The target is NADPH-dependent F420 reductase from Chloroflexota.

Target sequence, possibly a single domain of the protein: MEGDVVVCSDHAAAKKIVMDLADQIKDLRGVDGGSLANAKYVEQITPLLVNINRIYKTHSSIKIVGI

Starting nanobody, numbered sequentially along the chain: QVQLQESGGGLVQAGGSLRLSCAASGTILSINATGWYRQAPGKERELVASITSDGSTKYADSVKGRFTISRDNAKNTVYLQMNSLKPEDTAVYYCAVLQPSEDDPGDLELYWGQGTQVTVSS

In silico complex, binder last:
């Protein structure tokens, strides 16, 4: 598994736990996505990735460049 | 779904040892991370030690050299060996597992056990 996982939460302690554990998994990085209200933007990427996976017959992910 | 069961807690004298177990059941994926966290009364839950499915480990500075995390993949169990225990180690110890979602592999799910009490008397 390779890529960034954008974590959106209003609970700072829970967000930190998820991000810290994700960072320990090889080739995975947690990215702070801000408040829980921003989760809708991340969720909207999912059907795009599903369609891309069908086209390329793979399991795709995203990376945030510049951070 | 993953269910986590901690065991091995109890009352122990300072300088003693305990071994905690975190047994996972349900759908356990090959890529995951398991952490032991502890929470003393009036304090926030803090990382004690963590281990990834490929065996990489991390420890809080306060427990380095005294605690050892390990895993038995055949049993889906993660252990925390706690040596040279101090009264400051007194807390409820929780295990947590982070793994990809079955329904959305690009998403991660965090699971918690119910906790096990460790009490270190002076």
């Amino acid at each position: 598994m390779e890529g960034d996982v954008v974590v959106c939460s209003d609970h700072a302690a829970a967000k930190k736990i998820v991000m810290d554990l994700a960072d320990q998994i090889k080739d995975l990085r947690g990215v702070d996505g801000g408040s829980l209200a921003n989760a809708k933007y991340v969720e909207q990427i999912t059907p795009l990735l599903v369609n891309i996976n069908r086209i390329y017959k793979t399991h795709s992910s995203i990376k945030i460049v510049g951070i | 779904q993953v269910q986590l069961q901690e065991s091995g807690g109890g009352l122990v004298q300072a300088g003693g040892s305990l071994r905690l177990s975190c047994a996972a059941s349900g759908t356990i994926l090959s890529i995951n991370a398991t952490g032991w966290y502890r929470q003393a009364p009036g304090k926030e839950r803090e990382l004690v030690a963590s281990i990834t499915s490929d065996g990489s480990t991390k420890y809080a500075d306060s427990v380095k050299g005294r605690f050892t995390i390990s895993r038995d993949n055949a049993k889906n169990t993660v252990y925390l060996q706690m040596n040279s225990l101090k009264p400051e180690d007194t807390a409820v110890y929780y295990c947590a597992v982070l793994q990809p979602s079955e329904d959305d592999p690009g998403d991660l799910e965090l699971y918690w056990g119910q906790g096990t009490q460790v009490t270190v008397s002076s």

The structures and binding outcomes described here are computed predictions, and none has been measured.

The first trial changes the binder's Asn32 to Met, in CDR1, and computed binding goes down. Asn32 only brushes the target's Ile25, and with Met the complex has no reliable predicted pose. So marginal a contact does not explain the drop. The starting sequence remains the template, the best design so far, on which each trial is built and against which it is judged.

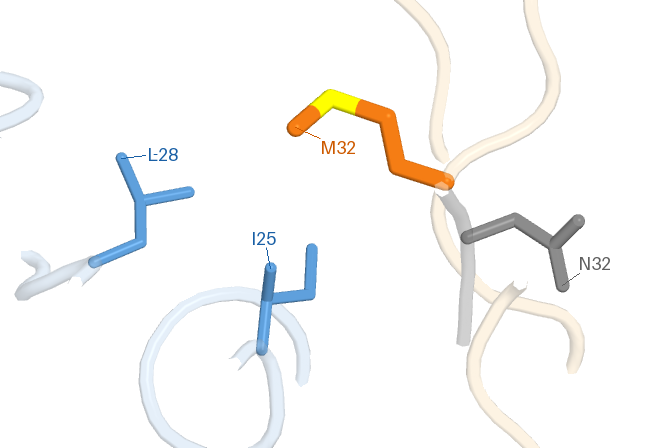
Asn32 to Met near the target's Ile25 and Leu28, with the old side chain gray, the new one orange and target residues blue. Only one of the repeated predictions is pictured each time, with dashes for its possible hydrogen bonds; some don't hold up in repeat predictions, and the text doesn't count them.

Trial 2 combines Lys58 to His in CDR2 with Leu108 to Ile in CDR3. The design ranks far lower. In the template, Lys58 lies against the target's Gln24, and Leu108 rests on its strand residues Val5 and Leu28. The variant cannot be placed with confidence. His has less reach than Lys, and Ile branches closer to the backbone than Leu, so either could spoil the fit. Neither is kept.

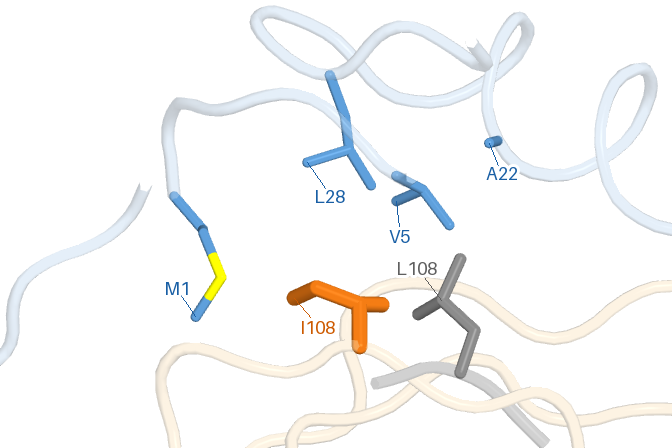
Leu108 to Ile, with the target's Met1, Val5, Ala22 and Leu28.

With Asp104 to Tyr, in CDR3, trial 3 leaves computed binding about level. Asp104 hydrogen-bonds to Thr46 on a target helix, whereas Tyr packs against that residue. The new packing may roughly repay the lost bond, and the template keeps Asp.

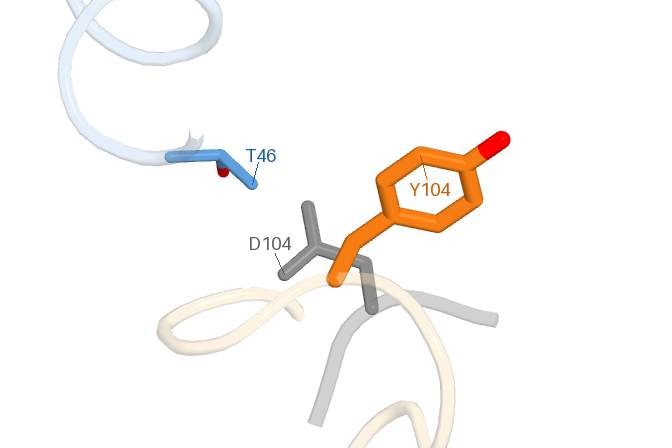
Asp104 to Tyr beside the target's Thr46.

Trial 4 makes two changes in CDR3, Leu98 to Arg and Pro100 to Ala, and computed binding falls steeply. Leu98 sits on the target's helical Leu21 and Ala22, and Pro100 touches its Met1. No dependable pose emerges for the variant. A charge on that nonpolar patch is a plausible cause, although Ala also removes the rigidity of Pro. Both changes are dropped.

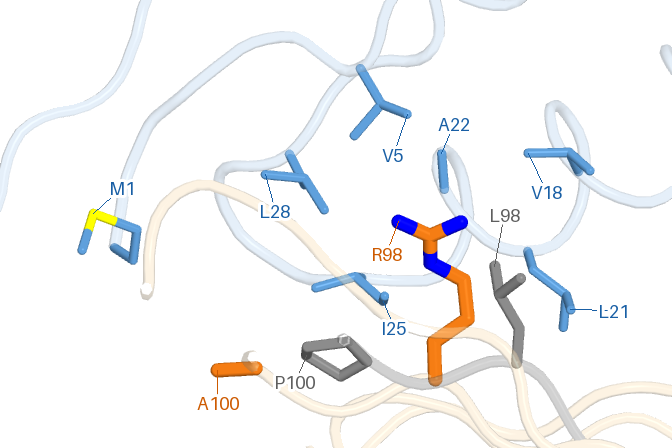
Leu98 to Arg and Pro100 to Ala, among target residues including Met1, Leu21 and Ala22.

In trial 5, Gly106 to Ile in CDR3 raises computed binding. Gly has no side chain and only grazes the target's Val5, while Ile reaches Ile45 on a target helix. The gain probably comes from covering nonpolar surface, perhaps helped by a less flexible loop. Ile106 enters the template.

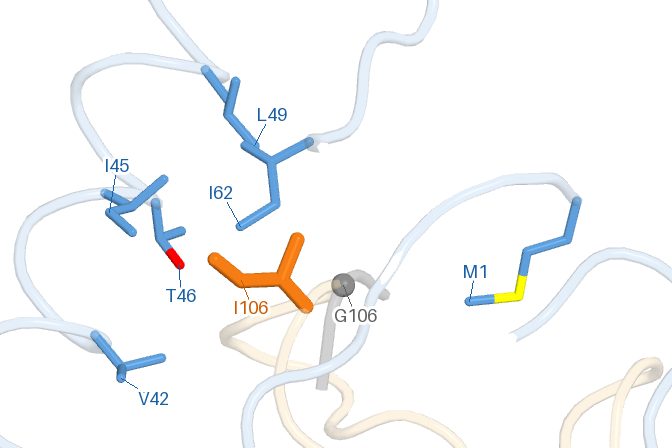
Gly106 to Ile, with target residues including Ile45, Thr46 and Leu49.

Trial 6 changes Leu98 to Asn, and the design ranks far worse. Here the template's Leu98 contacts the target's Val18, Leu21 and Ala22, but with Asn no convincing complex is predicted. Asn is not much smaller than Leu, yet its amide needs hydrogen-bond partners that these side chains cannot supply. The site appears to require a well-fitted hydrocarbon, and Leu stays.

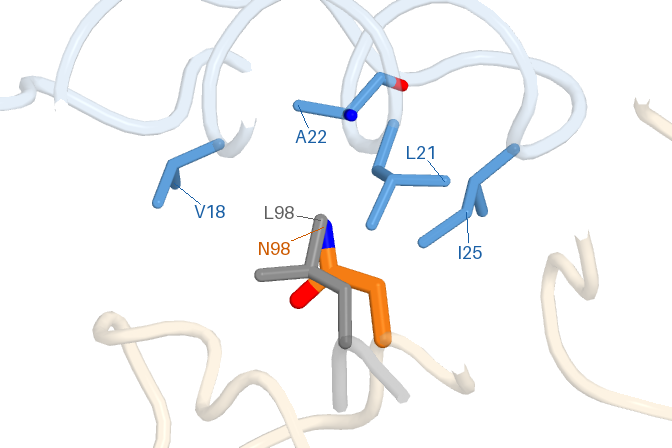
Leu98 to Asn, facing the target's Val18, Leu21, Ala22 and Ile25.

Trial 7 pairs Asp104 to Val with Asp107 to Lys, both in CDR3, and the ranking is essentially unchanged. Val gives up the hydrogen bond to the target's Thr46 but packs on Thr46 and Leu49. Lys107 forms a salt bridge with the target's Glu43, where Asp107 had only skimmed its Val5.

Elsewhere, the binder's Lys58 gains contact with the target's Gln24, Pro105 replaces Pro100 against the target's Met1, and Leu110 leaves the target's Ile17. Gains and losses seem to cancel, so an added salt bridge need not mean a better design. The template stands.

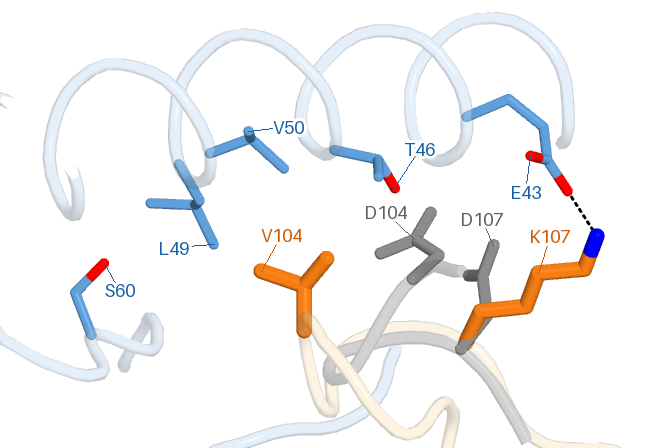
Asp104 to Val and Asp107 to Lys near the target's Glu43, Thr46 and Leu49, with the old binder laid onto the new pose.

Ala33 to Phe in CDR1 and Ile106 to Ala in CDR3 make up trial 8, and computed binding drops sharply. The binder's Ala33 fits against the target's Leu21 and Ile25, and Ile106 against its Ile45. The variant yields no trustworthy pose. Phe may crowd one site while Ala underfills the other, but this trial alone cannot separate the effects. Neither change is carried forward.

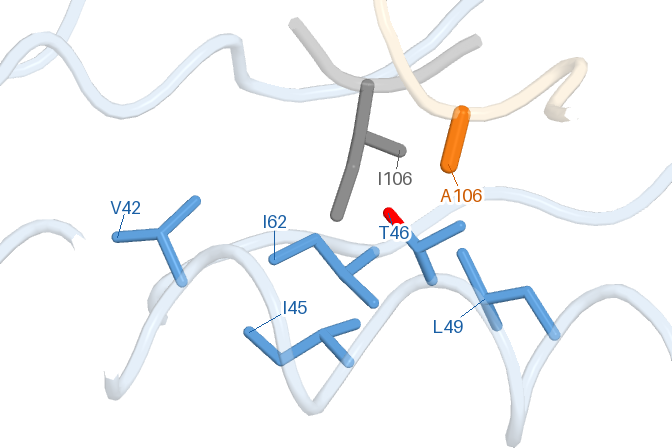
Ile106 to Ala, with the target's Val42, Ile45, Thr46, Leu49 and Ile62.

Trial 9, Thr52 to Asp in CDR2, ranks lower. Thr52 lies against the target's Gln24 and Ile25, and Asp retains only Gln24. The methyl group of Thr probably suits the nonpolar Ile25 better than a carboxylate does. Thr remains.

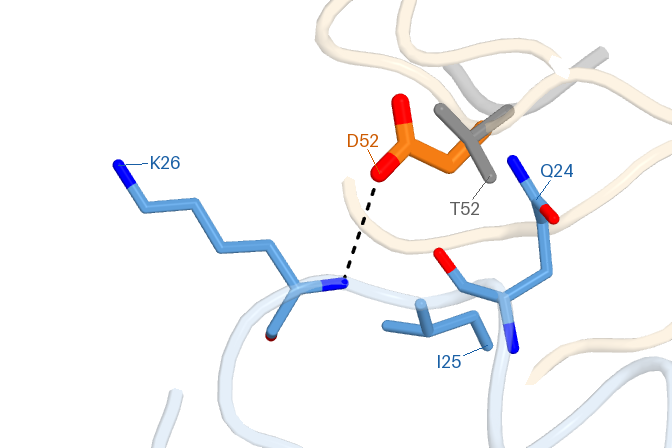
Thr52 to Asp beside the target's Gln24, Ile25 and Lys26.

Trial 10 makes Ile106 to Ala on its own, and computed binding goes down. Ala loses the target's Ile45 and scarcely reaches its Thr46. The binder's Asn32 gains contact with the target's Ile25, but Ile31 and Pro100 come off the target's Met1, and Leu98 off its Ala22. A methyl group seems too little to seat the loop, so Ile106 is retained. The drop is smaller than in trial 8, which suggests that Phe33 did additional harm there.

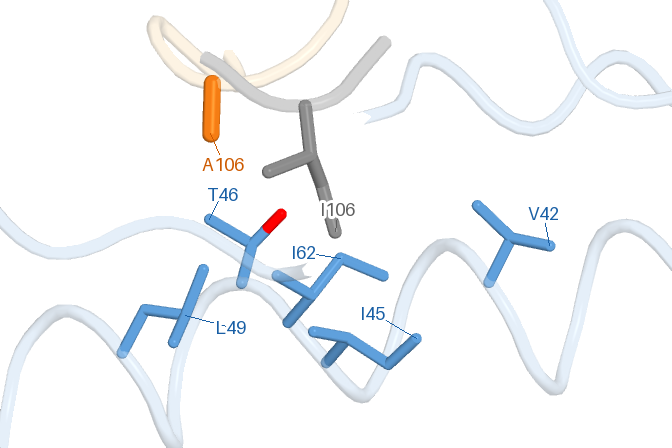
Ile106 to Ala as a single change, with target residues including Ile45 and Thr46.

For trial 11, the change is Asp103 to Gln in CDR3, and computed binding holds steady. Both side chains make only glancing contact with the target's Thr46, so the charge here appears to matter little. The template keeps Asp103.

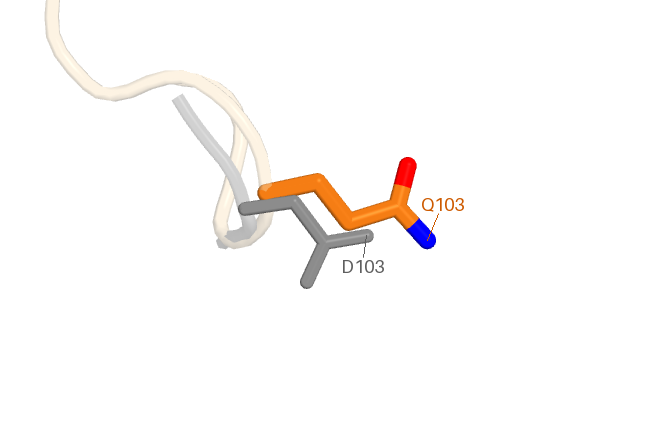
Asp103 to Gln, with no target residue close enough to be drawn.

Trial 12 changes Ala33 to Lys, and the result ranks far lower. The close contact of Ala with the target's Leu21 and Ile25 gives way to an uncertain pose. Lys is long and charged, whereas the Phe of trial 8 is nonpolar, so bulk is the likely problem they share. Ala33 stays.

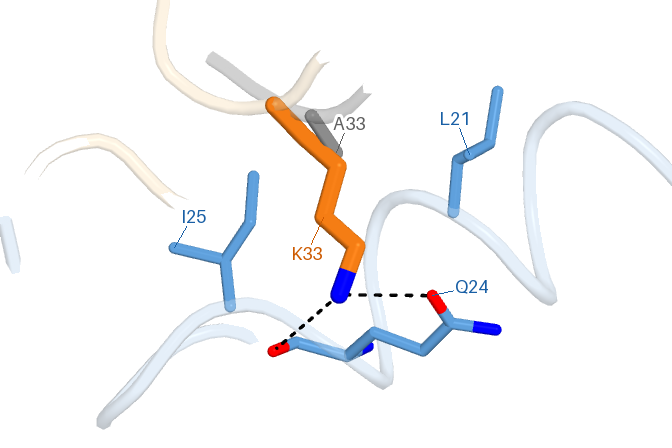
Ala33 to Lys, facing the target's Leu21, Gln24 and Ile25.

Thr52 to Tyr, in trial 13, sends computed binding far down. Thr nestles against the target's Gln24 and Ile25, but with Tyr the prediction settles on no clear arrangement. The ring may be too large for the space. Together with the Asp result, this suggests a site for a compact, uncharged residue, and Thr is kept.

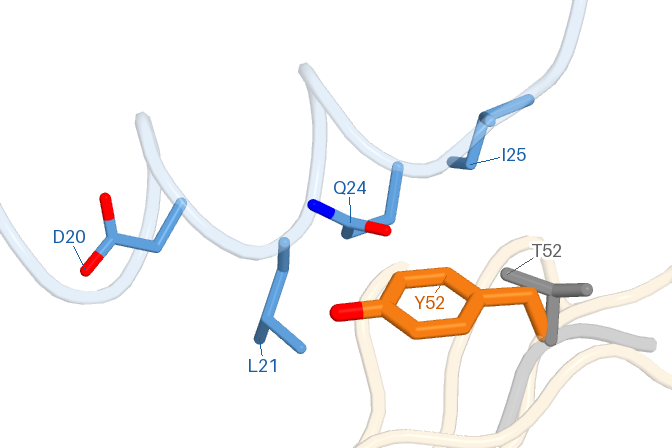
Thr52 to Tyr, with the target's Asp20, Leu21, Gln24 and Ile25.

Trial 14 joins Pro100 to Ile with Ile106 to Pro, and the design ranks higher. Where Pro100 touched only the target's Met1, Ile100 also reaches Ile25 and Leu28. Pro106 leaves the target's Ile45 for Met1 and Val5. The binder's Ile31 gains the target's Ile25, and Asp104 trades its hydrogen bond to the target's Thr46 for one to Asn53, while also packing on Leu49.

CDR3 seems to settle differently, with Ile covering more nonpolar surface and Pro perhaps bracing the loop. Neither change can be credited alone, and both pass into the template.

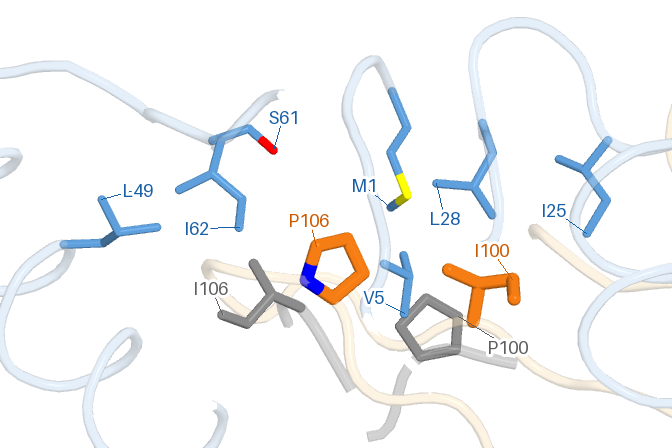
Pro100 to Ile and Ile106 to Pro, with target residues including Met1, Val5, Ile25 and Leu28.

In trial 15, Ile51 to Ser in CDR2 accompanies Leu98 to Ile, and computed binding declines steeply. Position 51 hardly touches the target's Gln24 in either form. Ile98 keeps the target's Leu21 but loses Ala22. The binder also loses the backbone hydrogen bond from Ser56 to the target's Gln24, along with the packing of Ile100 on the target's Leu28 and of Asp104 on its Leu49.

Shape may matter as much as polarity at position 98. However, Ile51 usually points into a nanobody's core, and Ser there could unsettle CDR2. The cause remains ambiguous, and both changes are discarded.

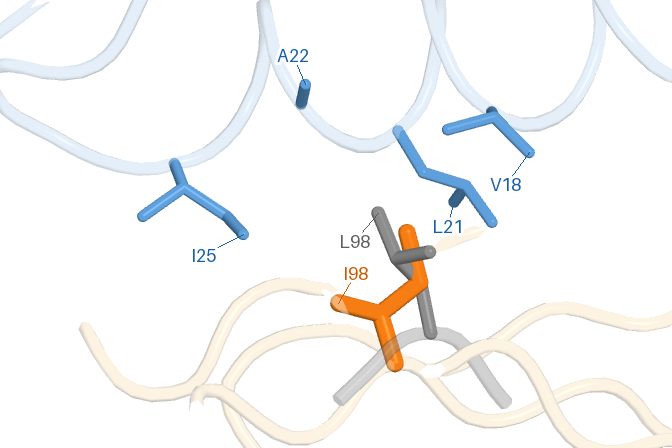
Leu98 to Ile, facing the target's Val18, Leu21, Ala22 and Ile25.

Trial 16 changes Asp104 to Thr, and computed binding goes up. In this template, Asp104 packs on the target's Leu49 and His59 and hydrogen-bonds to Asn53 and His59. Thr keeps the Leu49 contact and the His59 bond, loses the Asn53 bond and adds a backbone hydrogen bond to Thr46. A small neutral side chain that still hydrogen-bonds may sit beside Leu49 more easily than a charged one. Losing the charge may not be enough, since Tyr and Val brought no gain on earlier templates. Thr104 is adopted.

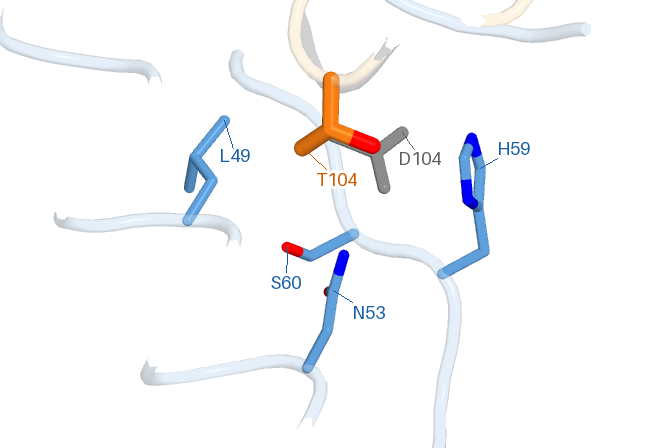
Asp104 to Thr, with the target's Leu49, Asn53, His59 and Ser60.

Trial 17 combines Thr104 to Ser with Asp107 to Thr, and the design ranks better. Ser stays against the target's Leu49 and exchanges the bonds to Thr46 and His59 for hydrogen bonds to Asn53 and the backbone of Ser60. Position 107 has no persistent target contact before or after, and the binder's Ala33 loses touch with the target's Ile25. Ser may place its hydroxyl more favorably, but an indirect effect of removing the charge at 107 cannot be excluded. Both changes are kept.

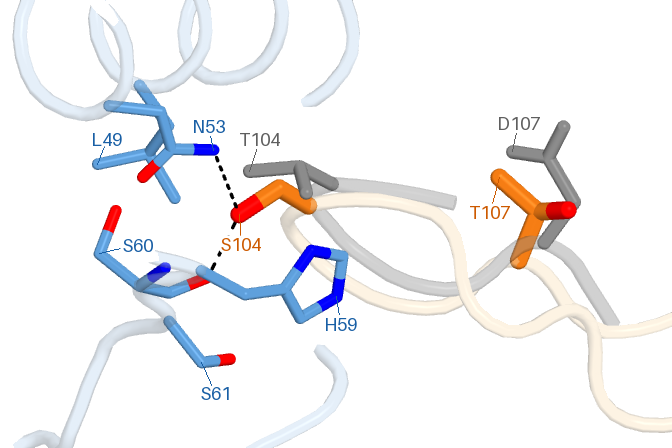
Thr104 to Ser and Asp107 to Thr, with target residues including Leu49, Asn53 and Ser60.

The design from trial 17 is the best overall. It ranks far higher than the starting nanobody and has a confidently predicted interface. All its differences from the start lie in CDR3: Pro100 to Ile, Asp104 to Ser, Gly106 to Pro and Asp107 to Thr.

Final sequence: QVQLQESGGGLVQAGGSLRLSCAASGTILSINATGWYRQAPGKERELVASITSDGSTKYADSVKGRFTISRDNAKNTVYLQMNSLKPEDTAVYYCAVLQISEDSPPTLELYWGQGTQVTVSS

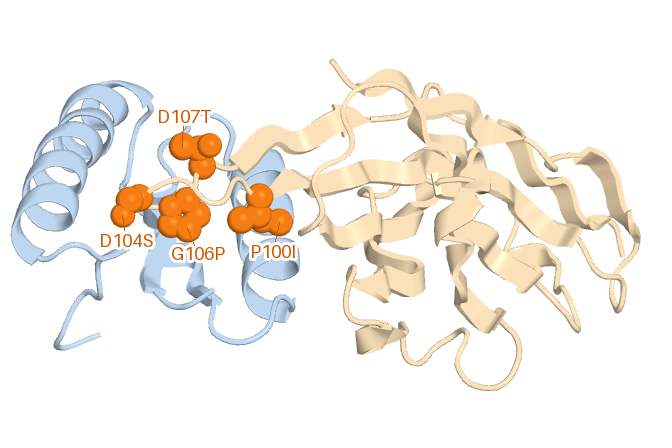
The whole final complex, with the target pale blue, the binder pale orange and the side chains that differ from the start as orange spheres.

The predictions favor a binder that covers this target's nonpolar surface with closely fitted side chains. Leu98 lies on the target's Leu21 and Ala22, and every variant replacing it ranks far lower. Ile100 spans the target's Met1, Ile25 and Leu28, joined on Met1 and Ile25 by the binder's Ile31. Position 106 seems to need more nonpolar surface than Gly or Ala offers, either Ile or, alongside Ile100, Pro. Pro105 covers the target's Ile45, Thr46 and Leu49, and Leu108 its Val5 and Val18. Leu110 and the framework's Tyr37 and Trp112 gather on the target's Ile17, though no trial varies them.

Polar contacts have more limited places. The binder's Ser50 and the backbone of Ser56 hydrogen-bond to the target's Gln24, with Thr52 and Lys58 packed alongside. At position 104, the predictions favor a small hydroxyl-bearing residue that can rest on the target's Leu49 while bonding to Asn53 or the loop at His59 and Ser60. They weigh against bulk at binder positions 33 and 52, a negative charge at 52, Met at 32, and polar or charged side chains at 98. Even exchanging Leu for Ile at 98 or 108 calls for caution, although each was tried only with a second change.